Changes to a minibinder against GreA

The target is the transcription elongation factor GreA from Trueperaceae.

Target sequence: MSKEPIQMTARGLEKLKEELRYLKEDKRQELADYMGAALADGDLRESAAYDEARLLQSANEARIADLEELVHRAVVVEHEDGGEAVARLGASLTLRSQDGENVVFHLVGTHEADILEGRVSDESPLGRSLVGRRVGDDVTVQMPVGAAVYRVVAVTFD

Starting binder sequence: SNEGGELTEEEIALSYRYFRQIVELLRGLSEKERYRIVKRFLERRGEGPKIFAYVYFAVEDYYNR

A model of the two together, with the target as the first chain:
């Protein structure tokens, strides 16, 4: 079975490591304290609370394992300094709608994505439509009422 | 209304608030129905194409995971 690298930004990897540290160093103790309190309360709710704590602990350990795998497989993508900016992971694109409004999307790895903060996975439908674009390109996004066309007006790397 | 179209912190907070208010009301609806409702919801609140883009794409990402 292939163990393919997972591409992400440097910021994205640091965020994963911060989450991993929190889950291992803080959350584990928080859950252990919850379980201890549930056991000390010696009534019917103790049994249900203990079962809930065990489920949360199991979920926490599963998340830790997932993050450890992600961090292990992570490859930070760096761009070469050049005059031609082509959108790829790590790029910020400024798109102009037909109404003249600018919107900015940051292409990131799937595990860093949050569209409400402007971060779009390069593996999402929207992100895939942005990869490979350069200033002057039109990006067509299919919407239920028809195609929306955005003009790429800037591609930058931070 | 910023110089490069980058989301301000106020716009991020606003987009999150709108998303949270509407996303669960769209459960079970078709993509066309979700589009129509999100658009009307934001228009009634005076929002333009910028906020619409972020909220709508976030809704579709939520339902097409």
């Amino acid at each position: 079975m292939s163990k393919e690298p997972i591409q992400m930004t440097a910021r994205g990897l640091e965020k994963l490591k911060e989450e991993l540290r929190y889950l291992k160093e803080d959350k584990r103790q928080e859950l252990a304290d919850y379980m201890g309190a549930a056991l000390a309360d010696g009534d019917l709710r103790e049994s249900a609370a203990y079962d809930e704590a065990r489920l949360l602990q199991s979920a926490n350990e599963a998340r830790i394992a997932d993050l450890e795998e992600l961090v292990h497989r992570a490859v930070v993508v760096e761009h070469e300094d050049g005059g031609e900016a082509v959108a790829r992971l790590g790029a910020s694109l400024t798109l102009r709608s037909q109404d003249g409004e600018n919107v900015v999307f940051h292409l990131v790895g799937t595990h860093e994505a949050d569209i409400l903060e402007g971060r779009v996975s390069d593996e999402s439908p929207l992100g895939r439509s942005l990869v490979g674009r350069r200033v002057g390109d039109d990006v067509t996004v299919q919407m239920p009422v028809g195609a929306a066309v955005y003009r790429v007006v800037a591609v930058t790397f931070d | 209304s910023n110089e490069g179209g980058e989301l301000t912190e106020e716009e991020i907070a606003l987009s999150y608030r709108y998303f949270r208010q509407i996303v669960e009301l769209l459960r079970g609806l078709s993509e066309k129905e979700r589009y129509r409702i999100v658009k009307r919801f934001l228009e009634r609140r005076g929002e333009g194409p910028k906020i619409f883009a972020y909220v709508y794409f976030a809704v579709e990402d939520y339902y097409n995971r």

All structures and binding effects described here are computed, and none has been measured.

The first round makes Y16→K + R36→Y in the binder, and the pair is computed to be favorable. In helix 1, Y16 hydrogen-bonds to the target's D114 and E117, whereas K16 forms a salt bridge with E117 and still lies against L116. In helix 2, R36 has no lasting contact, but Y36 reaches the target's V145. A positive charge plausibly suits the acidic patch, and a ring the nonpolar valine, though their contributions cannot be separated. Both changes are carried forward.

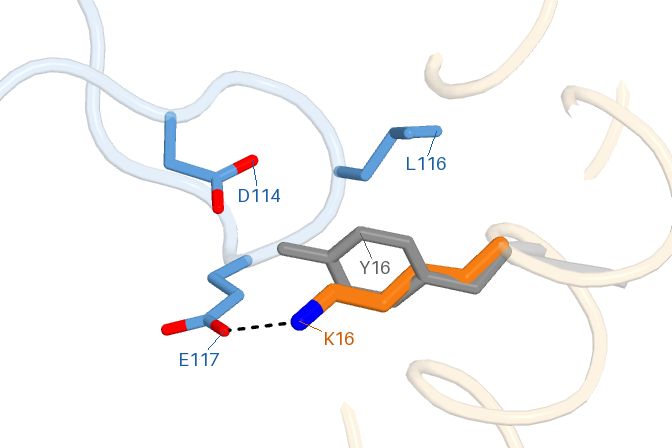
Y16→K beside target residues D114, L116 and E117, with the old side chain gray, the new one orange and the target's residues blue. Throughout, dashed lines are the polar contacts of just the one model drawn; a bond that most other predictions lack is treated as absent in the text.

Next, E6→G + L7→V in the binder's N-terminal loop is expected to hurt relative to the best design so far. Glycine gives up the hydrogen bond from E6 to the target's H106, and valine loses leucine's contact with E117; each only grazes V104. The shorter residues probably leave the loop less well anchored, despite new contacts from helix 3.

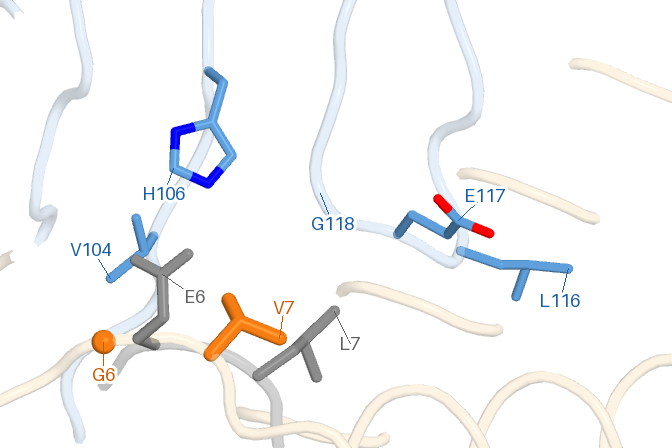
L7→V + E6→G near the target's V104, H106 and E117.

E6→D + F57→L is computed to be unfavorable. D6 keeps the hydrogen bond to the target's H106. In helix 3, F57 sits among the target's nonpolar F105, I115, L126, V141 and M143, of which leucine retains only F105. Binder residues P49 and K50 also lose contacts. Any of these differences could matter, so leucine alone cannot be blamed.

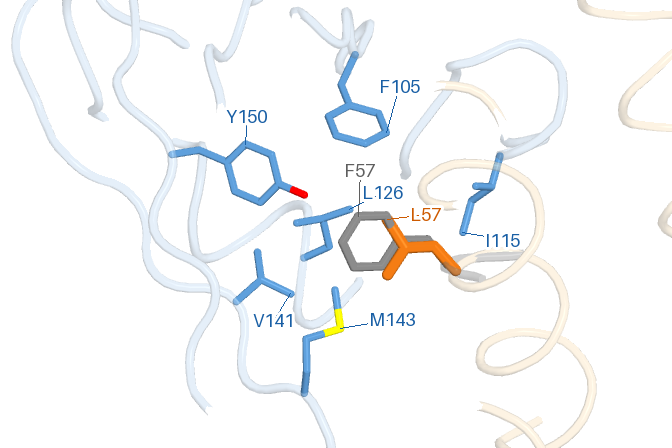
F57→L among the target's F105, I115, L126, V141 and M143.

With L7→F + K32→R, the changes are expected to hurt. F7 extends the loop's contact from the target's E117 to L116 and G118, and R32 adds a hydrogen bond to the backbone of P144. However, the binder's E6 loses its bond to H106, and its Y54 leaves G118. The larger side chains may gain contacts at the expense of existing ones.

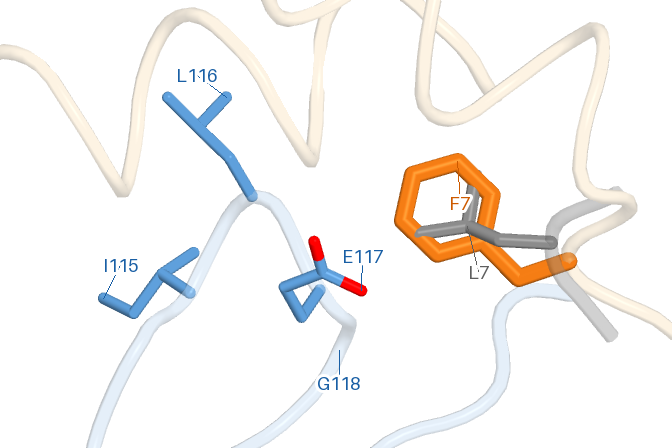
L7→F beside the target's L116, E117 and G118.

The combination Y36→W + F57→Y is computed to be strongly unfavorable. No reliable placement of the binder emerges, so the new contacts are unknown. Tyrosine could bring a poorly satisfied hydroxyl into the nonpolar pocket that F57 occupies, or tryptophan could fit badly beside the target's V145, but both ideas are conjecture.

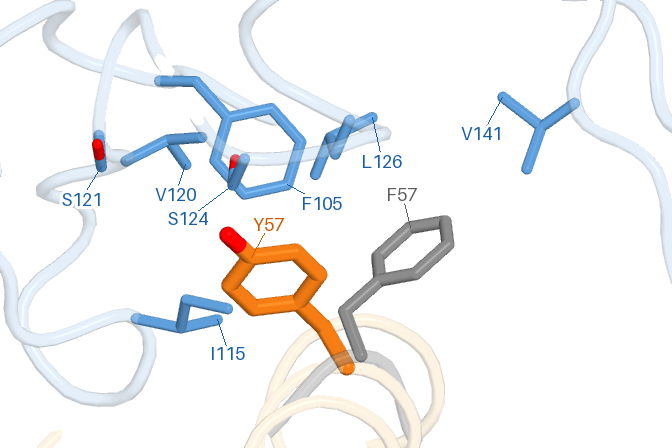
F57→Y, overlaid on the earlier design's pose, near the target's F105, I115, L126 and V141.

Y35→N + Y54→N is expected to hurt greatly, and the binding arrangement is again uncertain. In the best design so far, Y35 covers the target's M143, P144 and V145, while Y54 lies against V103, F105 and G118 and hydrogen-bonds to the backbone of V104. Small, polar asparagines probably cannot replace these broad aromatic surfaces.

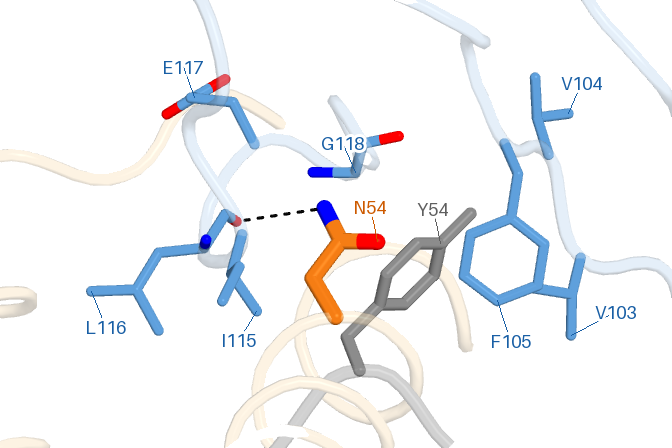
Y54→N beside the target's V103, V104, F105 and G118.

The following round, R44→E + A53→I, is computed to be favorable. Neither arginine nor glutamate at position 44 in helix 2 holds a steady contact with the target. In helix 3, A53 brushes the target's V103 and Y150, and I53 brushes F105, M143 and Y150, while P49 and K50 each lose a contact. Isoleucine may fill nonpolar space better, but the contacts do not explain the gain. This becomes the best design so far.

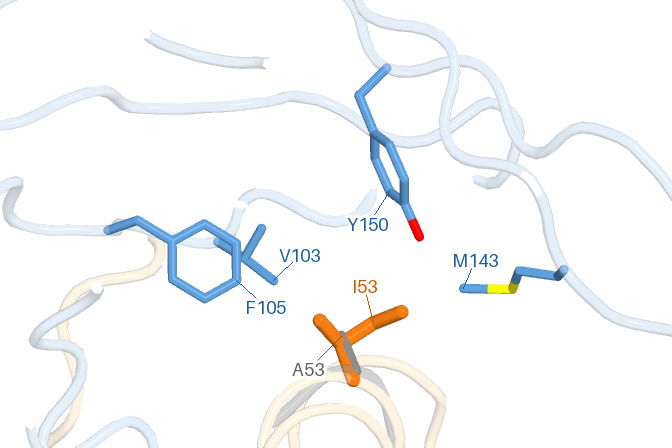
A53→I near the target's V103, F105, M143 and Y150.

E6→I + F19→N is expected to hurt considerably. I6 still touches the target's V104, but its side chain cannot hydrogen-bond to H106. In helix 1, N19 stays against the target's L116, offering a polar amide where there was a nonpolar ring. Both substitutions seem to mismatch their partners, and a new backbone hydrogen bond from the binder's G5 to V104 does not compensate.

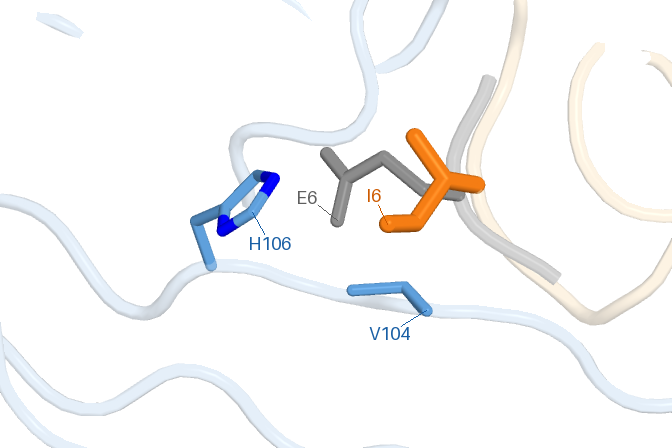
E6→I beside the target's V104 and H106.

For L7→N + A58→H, the computed effect is strongly unfavorable. N7 only skims the target's E117 and G118, while H58 in helix 3 meets the same I115 and L116 as alanine. The binder's K16 loses its contact against E117 and a salt bridge it makes with D114 in the best design so far. Crowding by histidine or a looser loop could have disturbed this region.

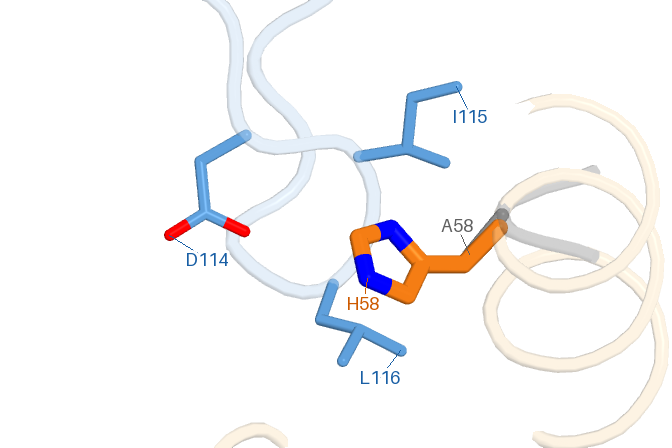
A58→H beside the target's D114, I115 and L116.

Y35→L + Y56→A is computed to be highly unfavorable. Both binder tyrosines touch the target's M143, and neither replacement does, although L35 keeps P144 and V145. The binder's K32 and Y36 also lose their hold on that target loop. The rings probably help seat helices 2 and 3 around it.

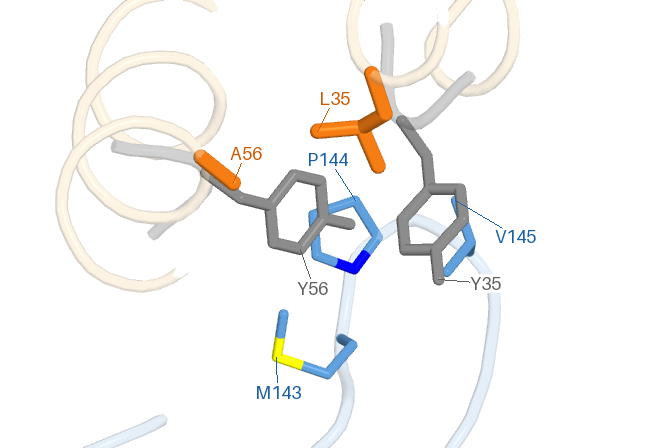
Y35→L + Y56→A beside the target's M143, P144 and V145.

S15→N + F57→L is expected to help. In helix 1, S15 scarcely reaches the target's L116, whereas N15 rests against it and hydrogen-bonds to its backbone. L57 touches F105 in place of phenylalanine's I115, L126, V141 and M143, and the binder's K50 regains V103. Since the same leucine appeared earlier in an unfavorable pair, the asparagine's longer reach is an attractive explanation, but the background design also differs. Both changes are kept.

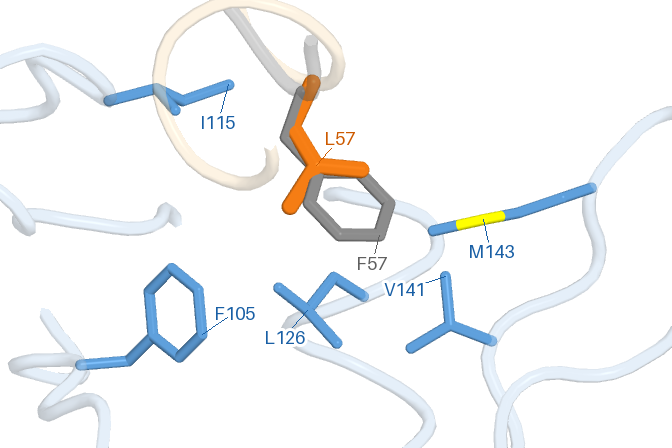
F57→L with the target's F105, I115, L126, V141 and M143.

The pair K32→E + A58→R is computed to be unfavorable. E32 still meets the target's P144, and R58 still meets I115 and L116, while contact with E101 passes from the binder's K50 to P49. These contacts say little about the cause, though a long, charged arginine seems a poor match for nonpolar partners.

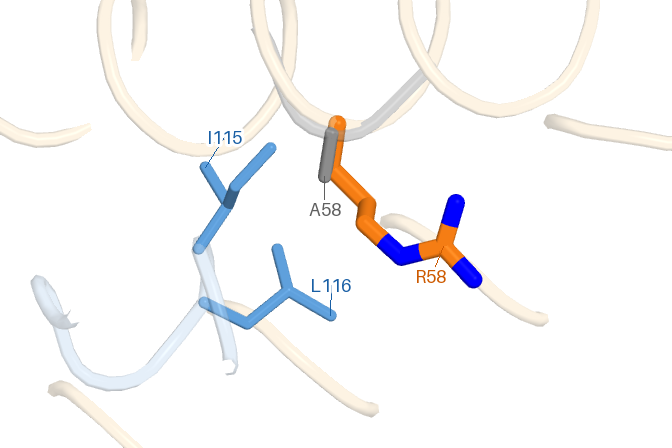
A58→R beside the target's I115 and L116.

Making E31→K + F52→L is expected to hurt. In helix 2, E31 rests against the target's P144, which K31 hardly reaches. In helix 3, leucine loses the faint contact of F52 with M143. The binder's Y56 gains P144 and its K50 loses E101. The edge of the interface may loosen, although the differences are small.

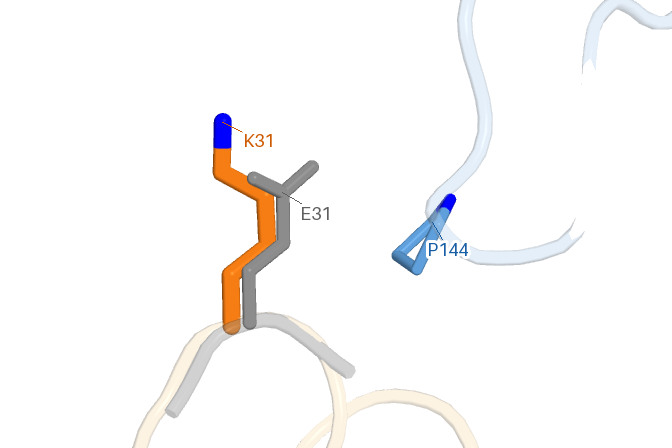
E31→K near the target's P144.

G5→M + Y54→V is computed to be very unfavorable. M5 in the loop settles against the target's N102, where glycine had only glancing contacts. V54 touches F105 and L116 but gives up V103, G118 and the hydrogen bond to the V104 backbone. As with asparagine at this position, the missing reach and hydroxyl of tyrosine are a likely cost.

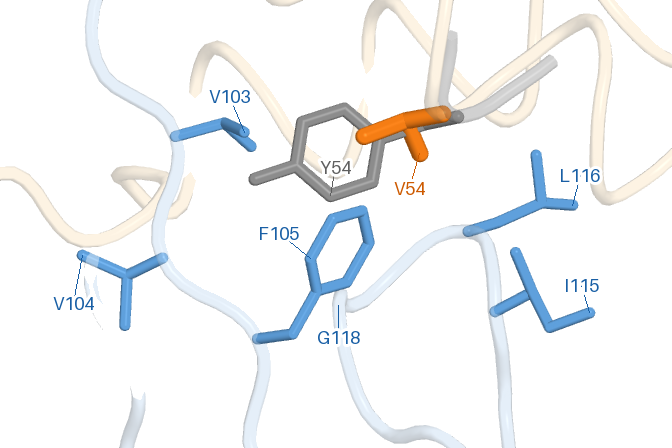
Y54→V near the target's V103, V104, F105 and L116.

In the next round, F52→M + L57→W is expected to hurt. M52 makes no lasting target contact. W57 reaches the target's I115, L126, V141 and M143 and hydrogen-bonds to Y150, yet the binder's K16 loses its salt bridge with D114 and its K50 loses V103. The large ring may fill the pocket while shifting the rest of the binder.

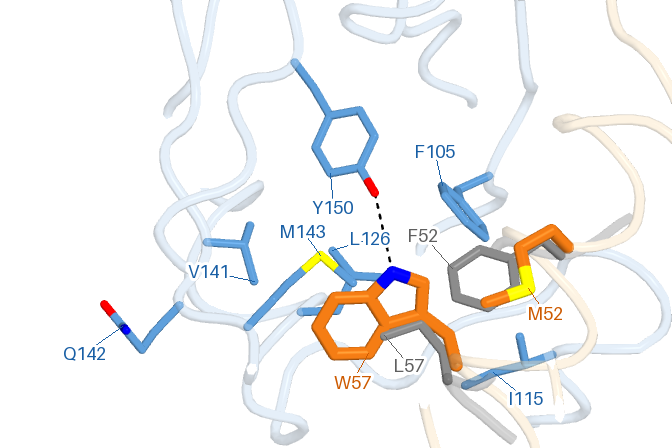
L57→W + F52→M near the target's I115, L126, V141, M143 and Y150.

The computed effect of L7→M + D61→F is unfavorable. M7 keeps the contact with the target's E117, and F61 in helix 3 keeps that with I115. Elsewhere, helix 3 gains some contacts, but the binder's E6 lets go of V104 and H106, and its K50 of E101. The weakened loop attachment may outweigh any benefit of a ring beside I115.

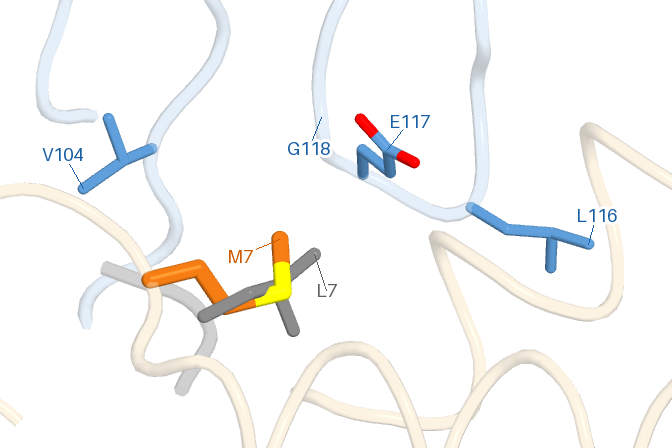
L7→M near the target's V104, L116 and E117.

P49→I + A58→L is expected to hurt severely, and the complex cannot be modelled with confidence. P49, at the start of helix 3, has no steady target contact in the best design so far, though it may help shape the binder. A58 sits against the target's I115 and L116. Leucine, like histidine and arginine, may be too large there, but none of them is tested alone.

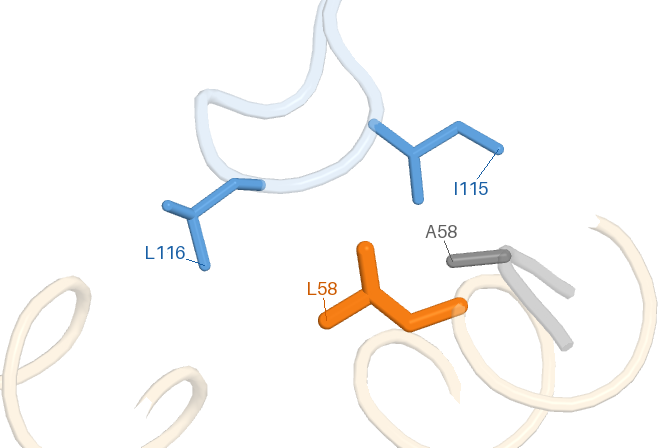
A58→L beside the target's I115 and L116.

I12→L + K16→Y is computed to be unfavorable. L12 in helix 1 touches the target's E117 as isoleucine does. The restored Y16 trades the salt bridges with D114 and E117 for neutral hydrogen bonds, while the binder's E6 loses its bond to H106 and its K50 leaves E101. Together with the first round, this suggests that the acidic patch prefers a positive charge.

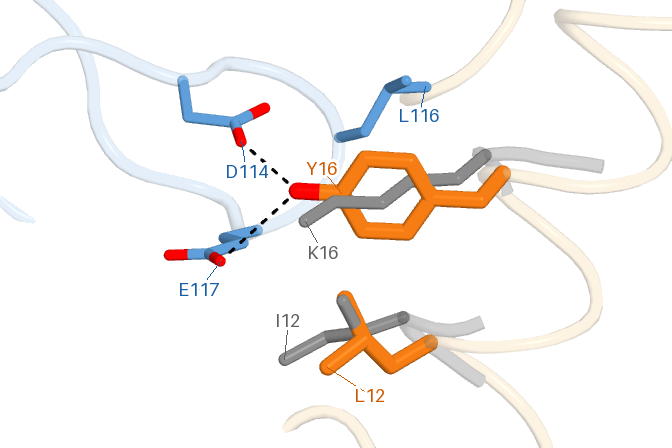
K16→Y + I12→L beside the target's D114, L116 and E117.

K50→Y + Y54→L in helix 3 is expected to hurt. L54 retains only the target's F105, while Y50 lies against V103 and V104 and takes over the hydrogen bond to the V104 backbone. Lysine's contact with the acidic E101 disappears, and the binder's E6 and K16 each lose a contact. Supplying the bond from another position apparently does not restore the original fit.

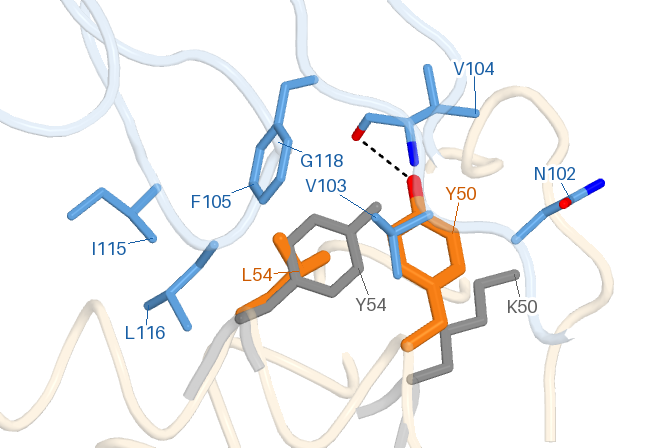
Y54→L + K50→Y near the target's V103, V104 and F105.

The best design overall carries S15→N + Y16→K + R36→Y + R44→E + A53→I + F57→L. It is computed to be far more favorable than the start, and its predicted interface is confident.

Final binder sequence: SNEGGELTEEEIALNKRYFRQIVELLRGLSEKERYYIVKRFLEERGEGPKIFIYVYLAVEDYYNR

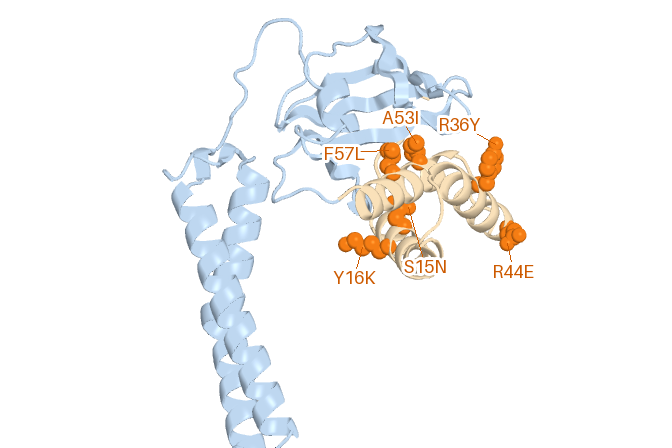
The whole final complex, with the target pale blue, the binder pale orange and the side chains that differ from the start as orange spheres.

Because the changes come in pairs, the preferences of single positions remain inferences. At the target's D114 to E117 stretch, the predictions favor a positive K16 for the acidic side chains, N15 bonding to the L116 backbone, and nonpolar support from L7, I12 and F19. Along the target's V103 to H106 strand, they favor E6 as a partner for H106, and Y54, which supplies both a ring and a hydrogen bond to the backbone. Around the target's M143 to V145 loop, they favor the aromatic Y35, Y36 and Y56. Binder position 57 accommodates leucine or phenylalanine, and position 58 appears to need a residue as small as alanine.

The predictions disfavor shrinking Y35 or Y54, enlarging A58, and placing tyrosine or tryptophan at binder position 57. They also caution against bulky additions that win local contacts while E6 or K16 loses its hold on the target.